A histidine, able to both hydrogen-bond and pack with its ring, sat in a loop beside a short strand of the target, a hydrolase from Betaproteobacteria. The starting design, a 79-residue minibinder, laid its own first strand along that strand. Every structure and binding effect below was predicted by computer, and none was measured.

Target sequence: MLFLDFDGVLHPSLCLEAEHFCRRPLFEEVMRRFPAVRIVISSSWRHHFAIERLRPSFSGDIAERIDDTTSLLVPGGPANRFEEIMAFVSSRGLDEAGWLALDDSAFEFPRGCANLVLCDGRFGLTEDVAMRLAGRLALMSGEP

Starting binder sequence: MTISFNKDPLFGSVVYEDGRIRLTIEYRGKEFESEFKNKEELIKKVEEIFEELPGEEYFTEDLRELFKQLIEMIRREIQ

This is the structural model for those sequences.
Amino acid sequence: MLFLDFDGVLHPSLCLEAEHFCRRPLFEEVMRRFPAVRIVISSSWRHHFAIERLRPSFSGDIAERIDDTTSLLVPGGPANRFEEIMAFVSSRGLDEAGWLALDDSAFEFPRGCANLVLCDGRFGLTEDVAMRLAGRLALMSGEP
Amino acid sequence: MTISFNKDPLFGSVVYEDGRIRLTIEYRGKEFESEFKNKEELIKKVEEIFEELPGEEYFTEDLRELFKQLIEMIRREIQ
């Protein structure tokens, strides 16, 4: 399962509004290689938009793989991305090895978190991070 | 034209339309919104807001970089 952030991932954390989702094609290219991986939205965008409004931002084949969003732990407070993800993981009985996060906020995760595929929020998803994501997804979905 | 920024718990926008400049910033539930007559006044206010934000060391460095980039983008994109 992949937990997907938007800001600093699908576009730079600081950008023109017209640039929103500019990294989506690269993200979708990677995800099409791993069709069994389900997607859960962990973005702060879930505070303002229901999942039915968020799915159309993606190509149809990827949109239908977006199952859910994480829940806010503290409404109106600072987000703790890892705690929100762990609440979701626990509620679904997921294995620690059964999920990855694609995110730009390292400080919201434990130092050295093995599940985090870190983007540089200045650029969003880049080719080198996309290669790392693909490698991690192959390991997660690979047979021994 | 709209500049968007989101580095939780800080997010907001700068809207520049028809010579009008509007800044919206939200930080931990506290909201600031104002209009400006030129980009120099906007930049001065952005610098003031950054100086007033509290933060942990690693969080402050990320915010410092964001505000630096925001000021550069304002200078580039607004007349």
């Amino acid at each position: 399962m992949l937990f997907l952030d938007f800001d600093g991932v699908l576009h730079p954390s600081l950008c023109l509004e017209a640039e929103h989702f500019c990294r989506r094609p690269l993200f979708e290219e990677v995800m099409r290689r791993f069709p069994a991986v389900r997607i859960v939205i962990s973005s702060s965008w879930r505070h303002h938009f229901a999942i039915e409004r968020l799915r159309p931002s993606f190509s149809g084949d990827i949109a239908e793989r977006i199952d859910d969003t994480t829940s806010l732990l503290v409404p109106g407070g600072p987000a703790n991305r890892f705690e929100e993800i762990m609440a979701f993981v626990s509620s679904r009985g997921l294995d620690e090895a059964g999920w990855l996060a694609l995110d730009d906020s390292a400080f919201e995760f434990p130092r050295g978190c093995a599940n985090l595929v870190l983007c540089d929020g200045r650029f969003g998803l880049t080719e080198d991070v996309a290669m790392r994501l693909a490698g991690r997804l192959a390991l997660m979905s690979g047979e021994p | 034209m709209t500049i968007s920024f989101n580095k939780d718990p800080l997010f907001g926008s700068v809207v520049y339309e028809d010579g009008r400049i509007r800044l919206t910033i939200e930080y931990r539930g506290k909201e600031f919104e104002s209009e400006f007559k030129n980009k120099e006044e906007l930049i001065k206010k952005v610098e003031e807001i950054f100086e007033e934000l509290p933060g942990e060391e690693y969080f402050t460095e990320d915010l410092r970089e964001l505000f630096k980039q925001l000021i550069e983008m304002i200078r580039r994109e607004i007349q």

All swaps were made in the binder, each set on the best design so far.

## Design 1: Pro9Arg, Leu66Ala

This variant was predicted to bind about as well as the starting design. In the binder loop where proline had made no steady contact, Arg9 formed a salt bridge with target Glu108 and a hydrogen bond to the backbone of target Ala79. In the second helix, Ala66 lost leucine's faint contact with target Ser13 and Leu14. The new bonds brought no net gain, and neither swap was kept.

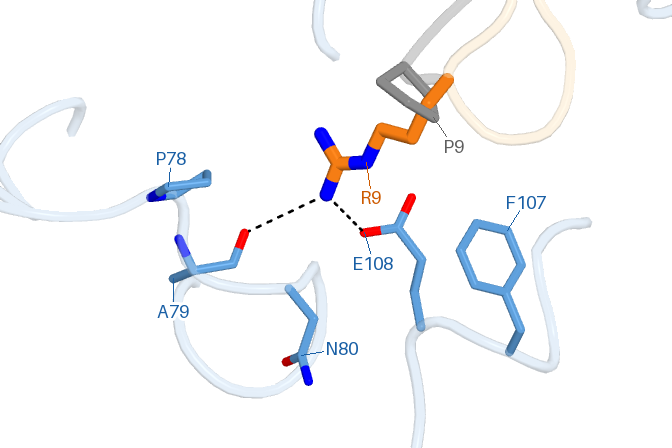
Pro9Arg near target Ala79 and Glu108, with the old side chain gray, the new one orange and target residues blue. Only one of the repeated predictions is pictured each time, with dashes for its possible hydrogen bonds; the text goes by what most predictions agree on, which may be fewer bonds.

## Design 2: Ser4Met, Gln69Asp

According to the model, these swaps left binding essentially unaffected. On the first strand, Met4 kept the backbone hydrogen bond with target Cys15 but traded serine's bond to target His20 for packing against that ring and target Glu17. Asp69 lost glutamine's packing on target Arg122. Gains and losses may have cancelled, and the starting design stayed.

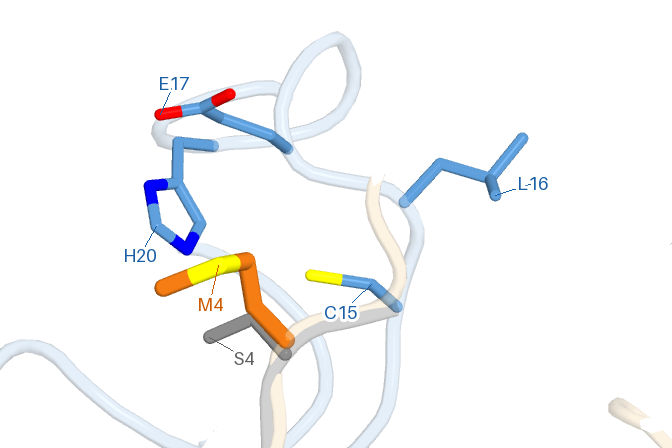
Ser4Met beside target Cys15, Glu17 and His20.

## Design 3: Ser4Trp, Asp8Ile

In this variant, the predicted interaction with the target was weakened. Like methionine, Trp4 lay against target Glu17 and His20 without the side-chain hydrogen bond. Ile8 replaced a like-charge approach to target Glu108 with packing. Neither change looked harmful enough to explain the decline, and both were dropped.

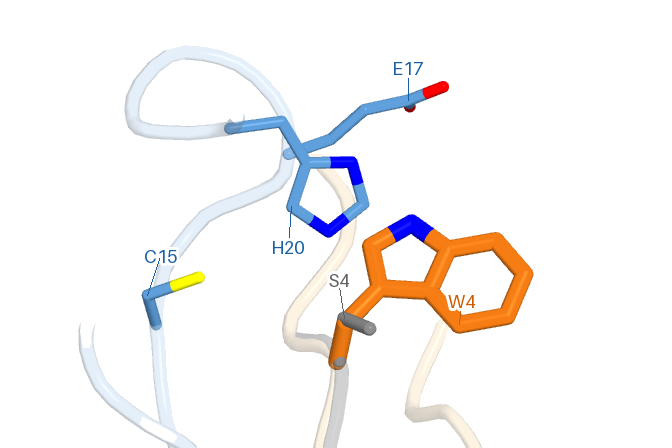
Ser4Trp beside target Cys15, Glu17 and His20.

## Design 4: Ser4Asp, Phe5Trp, Lys7Tyr, Asp62Ala

Following these swaps, the modelled complex showed impaired binding. Asp4 still hydrogen-bonded to target His20, Trp5 still rested on target Leu14, and Ala62 lost only a glancing contact with target Phe107. Tyr7, being uncharged, could not keep lysine's salt bridge with target Asp104. That was a plausible cause, though it was not isolated. The set was discarded.

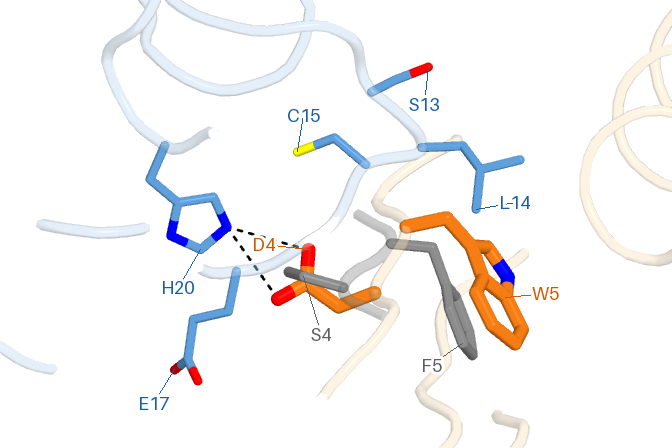
Ser4Asp and Phe5Trp near target Leu14, Cys15 and His20.

## Design 5: Phe5Tyr, Pro9Glu, Glu65Leu, Leu70Ile

By prediction, this variant might well bind as tightly as the starting design. Tyr5 and Ile70 both preserved the packing on target Leu14, which apparently accepted similar hydrophobic partners. Glu9 only grazed target Pro78, and Leu65 gave up a faint contact with target Arg122. Nothing was carried forward.

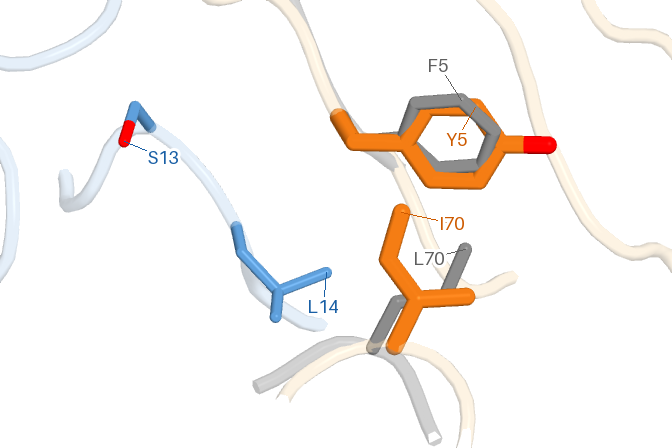
Phe5Tyr and Leu70Ile near target Ser13 and Leu14.

## Design 6: Asn6Pro, Tyr58Asn

This variant was predicted to be a far weaker binder. Asn6 had hydrogen-bonded to target Asp7 and Ser44 and, through its backbone, to target Ser13. Pro6 retained only packing on target Asp7, while Asn58 still lay against target Phe107. Proline lacks a backbone NH and fits strands poorly, so disturbed strand pairing was the likelier cause. Both swaps were dropped.

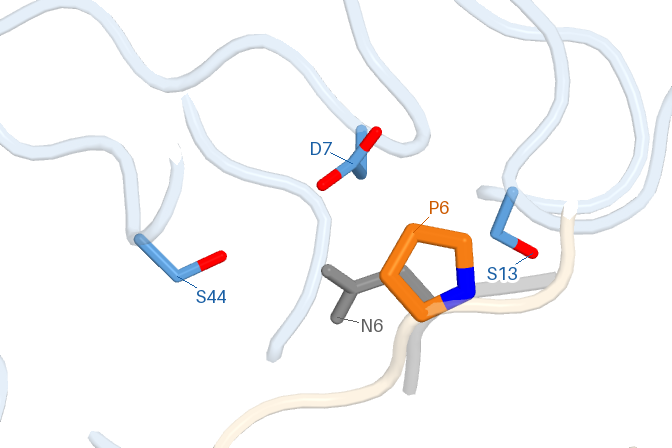
Asn6Pro among target Asp7, Ser13 and Ser44.

## Design 7: Ile3Tyr, Phe5Ile

According to the model, this pair left binding much as it was. Tyr3 packed on target Leu16, which isoleucine had only brushed, while binder Met1 lost that contact and the smaller Ile5 drew back from target Leu14. Binder Asn6 also lost its bonds to target Asp7 and Ser44, suggesting that they were dispensable or offset by a new salt bridge from binder Asp8 to target Arg81. The starting design stayed.

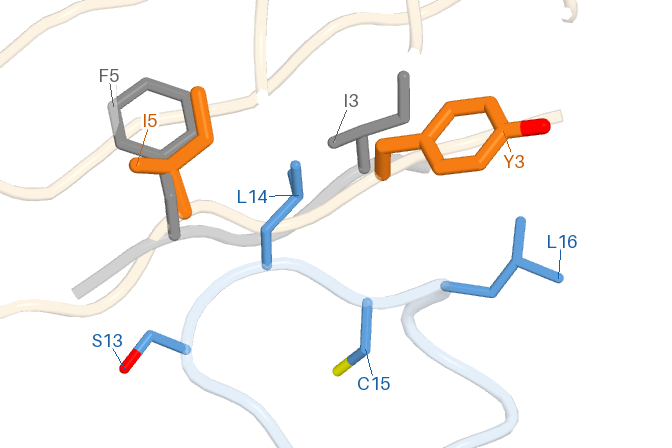
Ile3Tyr and Phe5Ile along target Ser13 to Leu16.

## Design 8: Ser4Gln, Leu66Val

In this variant, the computed interaction was weakened. Gln4 both hydrogen-bonded to and packed on target His20, and Val66 skimmed target Ser13 and Leu14 as leucine had. The contacts offered no clear reason for the decline, and neither swap was kept.

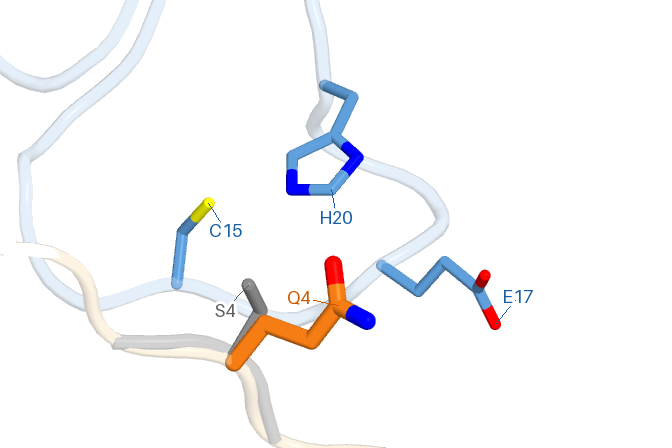
Ser4Gln beside target Cys15, Glu17 and His20.

## Design 9: Ser4Thr, Leu63Ile

Following these swaps, the complex showed improved predicted binding. Thr4 kept serine's hydrogen bonds with target Cys15 and His20 and added packing on the histidine. Binder Lys7 gained a bond to the backbone of target Asp104. Glutamine had made similar contacts, so any advantage of threonine may have come from its compact, strand-favoring shape. Position 63 made no steady target contact with either residue, but an effect within the binder could not be excluded. Both swaps entered the best design so far.

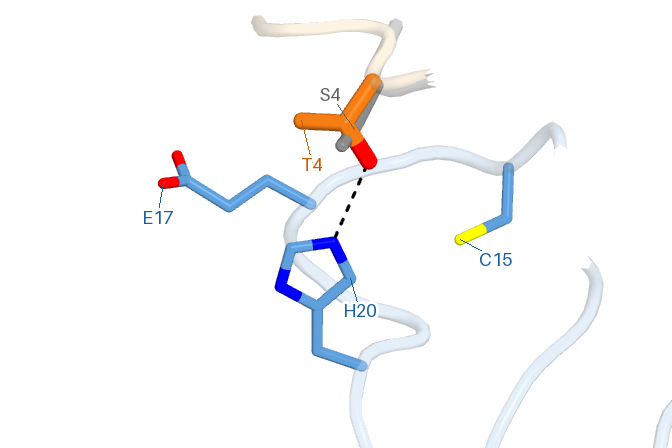
Ser4Thr beside target Cys15, Glu17 and His20.

## Design 10: Gln69Leu, Leu70Ala

This variant might well bind as tightly as design 9, by prediction. Leu69 and Ala70 only grazed target Leu14, and binder Phe5 lost its packing there too. New contacts may have compensated, including binder Phe11 against target Ser44 and a salt bridge from binder Asp8 to target Arg81. Design 9 remained the best design so far.

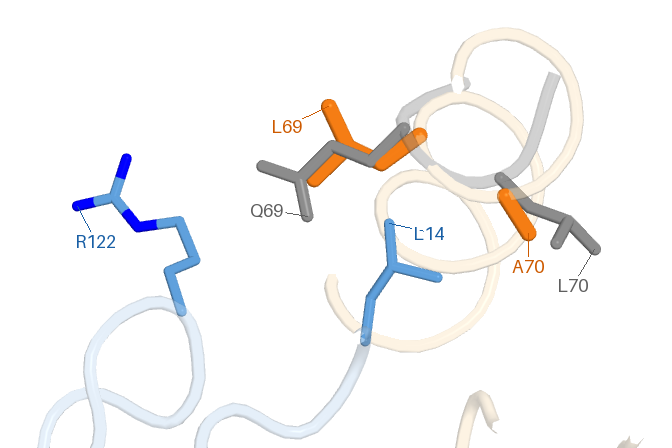
Gln69Leu and Leu70Ala near target Leu14 and Arg122.

## Design 11: Ile3Val, Thr4Val, Asp8Glu, Glu77Met

As a variant of design 9, this was a weaker predicted binder. Val4 matched threonine's shape but had no hydroxyl to bond with target His20. Val3 packed on target Leu14, Glu8 brushed target Phe107 and Glu108, and Met77 kept glutamate's contact with target Leu16. Meanwhile binder Met73 came away from target Cys15 and Leu16. The missing hydroxyl could not be blamed alone, especially as Met4 had been tolerated. All were dropped.

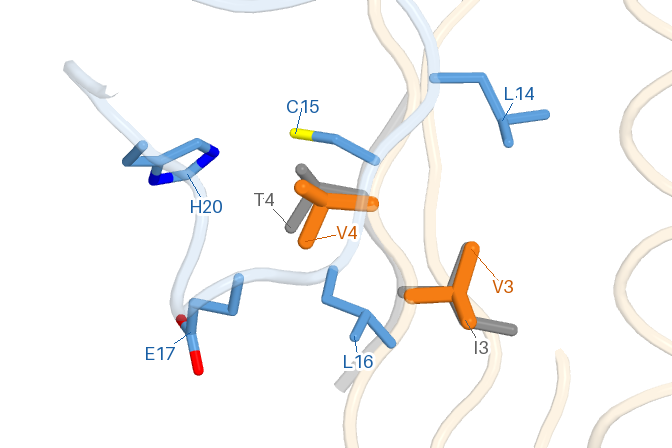
Thr4Val and Ile3Val near target Leu14, Cys15 and His20.

## Design 12: Lys7His, Leu66Ala, Leu70Asn, Met73Ala

According to the model, these swaps greatly decreased binding, and the binder could not be placed reliably on the target. Lys7 had bonded to target Asp104, Leu70 had packed on target Leu14, and Met73 had covered target Leu14, Cys15 and Leu16. Losing both a charge pair and this hydrophobic cover probably did the damage, since Leu66Ala had been tolerated in design 1. The set was discarded.

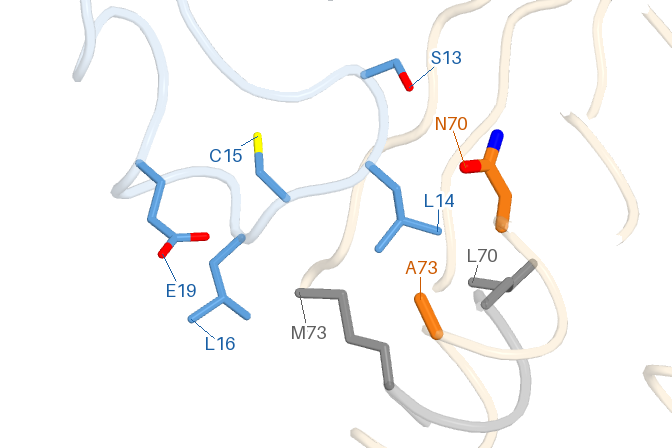
Met73Ala and Leu70Asn near target Leu14, Cys15 and Leu16.

## Design 13: Asn6Ser, Pro9Ala, Arg28Asn, Asp62Glu

In this variant, the predicted interaction was strengthened. Ser6 gave up the hydrogen bond to target Ser44 but kept those to target Asp7 and Ser13. Ala9 packed on target Pro78, and neighboring binder Asp8 gained a bond to target Ser105. Asn28 lightly touched target Gly76 and Pro78, and Glu62 just reached target Asp104. Smaller or less rigid residues may have let the strand's end and loop settle closer, though no swap was isolated. All four entered the best design so far.

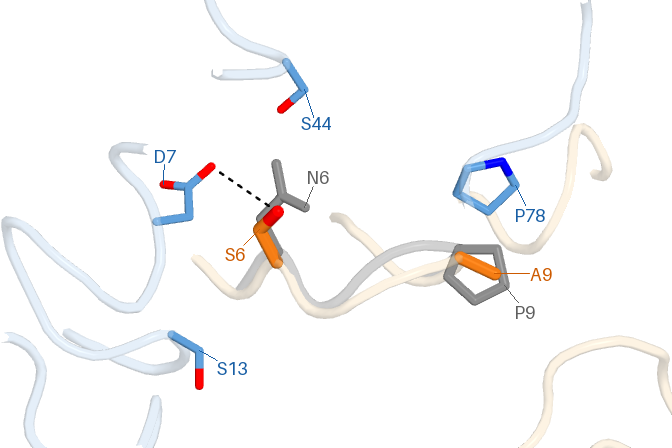
Asn6Ser and Pro9Ala near target Asp7, Ser13, Ser44 and Pro78.

## Design 14: Thr4Ser, Ser6Asn, Glu62Asp, Gln69Thr

Following these swaps, the modelled complex showed impaired binding relative to design 13. Three of them restored starting residues. Ser4 lost threonine's packing on target Glu17 and His20, Asn6 regained the bond to target Ser44, and Asp62 no longer reached target Asp104. Thr69 lost a faint contact with target Arg122. The result suggested that at least one of the undone swaps had helped, though Gln69Thr confounded the comparison. Design 13 stayed.

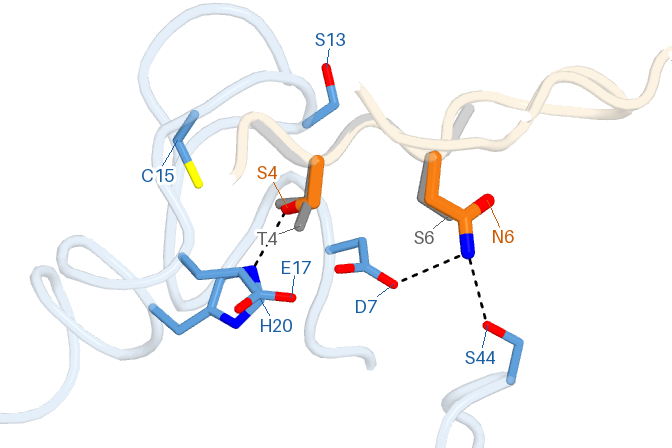
Thr4Ser and Ser6Asn near target Asp7, His20 and Ser44.

## Design 15: Tyr16His, Thr60Val

This variant might well bind less tightly than design 13, by prediction. Binder position 16, on the second strand, had no steady target contact before or after, and Val60 lost only threonine's light touch on target Phe107. Such small contact changes did not account for the result, which may have arisen within the binder's fold. Neither swap was kept.

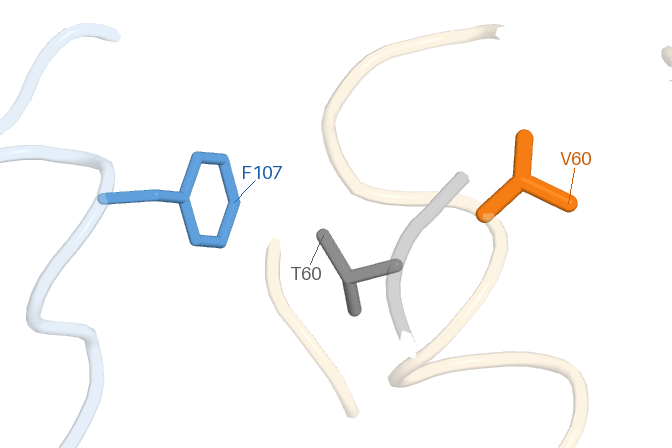
Thr60Val near target Phe107.

## Design 16: Met1Tyr, Phe5Met, Tyr58Phe, Leu70Lys

This variant was predicted to be a far weaker binder than design 13, with no dependable placement on the target. Met1 had packed on target Leu16, Phe5 and Leu70 on target Leu14, and Tyr58 on target Pro78 and Phe107. A charged lysine beside a hydrophobic patch was the chief suspect: position 70 had tolerated isoleucine and alanine, whereas both designs with a polar residue there fared far worse. Each carried other swaps, so this remained an inference. The set was discarded.

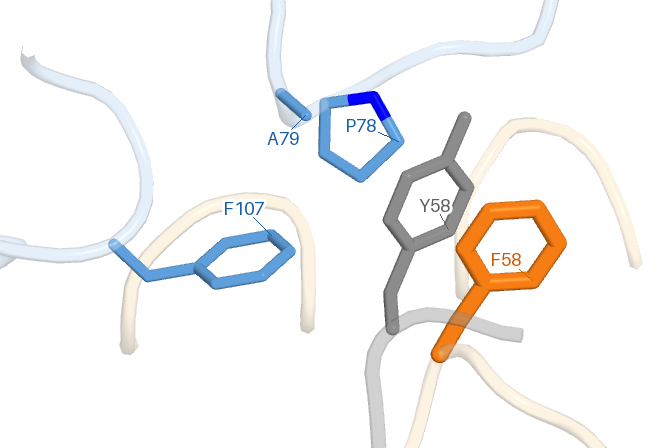
Tyr58Phe near target Pro78 and Phe107, with the variant laid onto the earlier design's pose.

## The final design

Design 13 was the best overall, with a confidently modelled interface and better predicted binding than the start. It carried Ser4Thr, Asn6Ser, Pro9Ala, Arg28Asn, Asp62Glu and Leu63Ile.

Final binder sequence: MTITFSKDALFGSVVYEDGRIRLTIEYNGKEFESEFKNKEELIKKVEEIFEELPGEEYFTEEIRELFKQLIEMIRREIQ

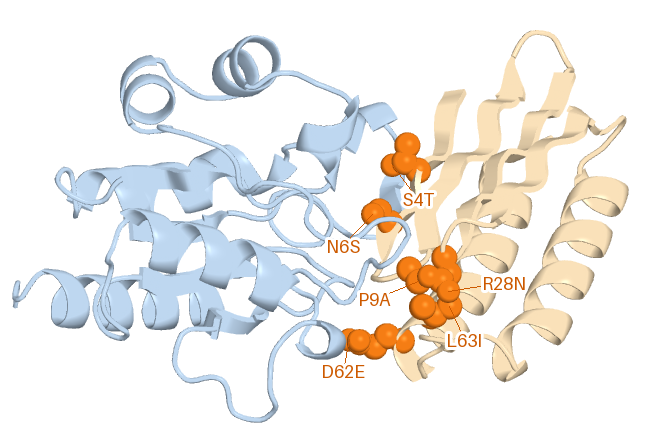
The final complex, with the target pale blue, the binder pale orange and side chains differing from the start as orange spheres.

## What the target wanted

The predictions favored a binder strand whose positions 2, 4 and 6 paired through the backbone with target Glu17, Cys15 and Ser13. Within it, they favored a compact threonine at 4 against target His20, serine at 6 for target Asp7, and a positive lysine at 7 for target Asp104. Hydrophobic side chains at binder positions 1, 5, 70 and 73 covered target Leu14 to Leu16, while binder Ala9 and Tyr58 rested on target Pro78, the tyrosine also reaching target Phe107.

The predictions argued against proline at binder position 6, polar or charged residues at 70, and giving up Lys7 or Met73. Every design changed several residues at once, so these preferences were inferred from combinations. Extra contacts alone were no guarantee of better predicted binding.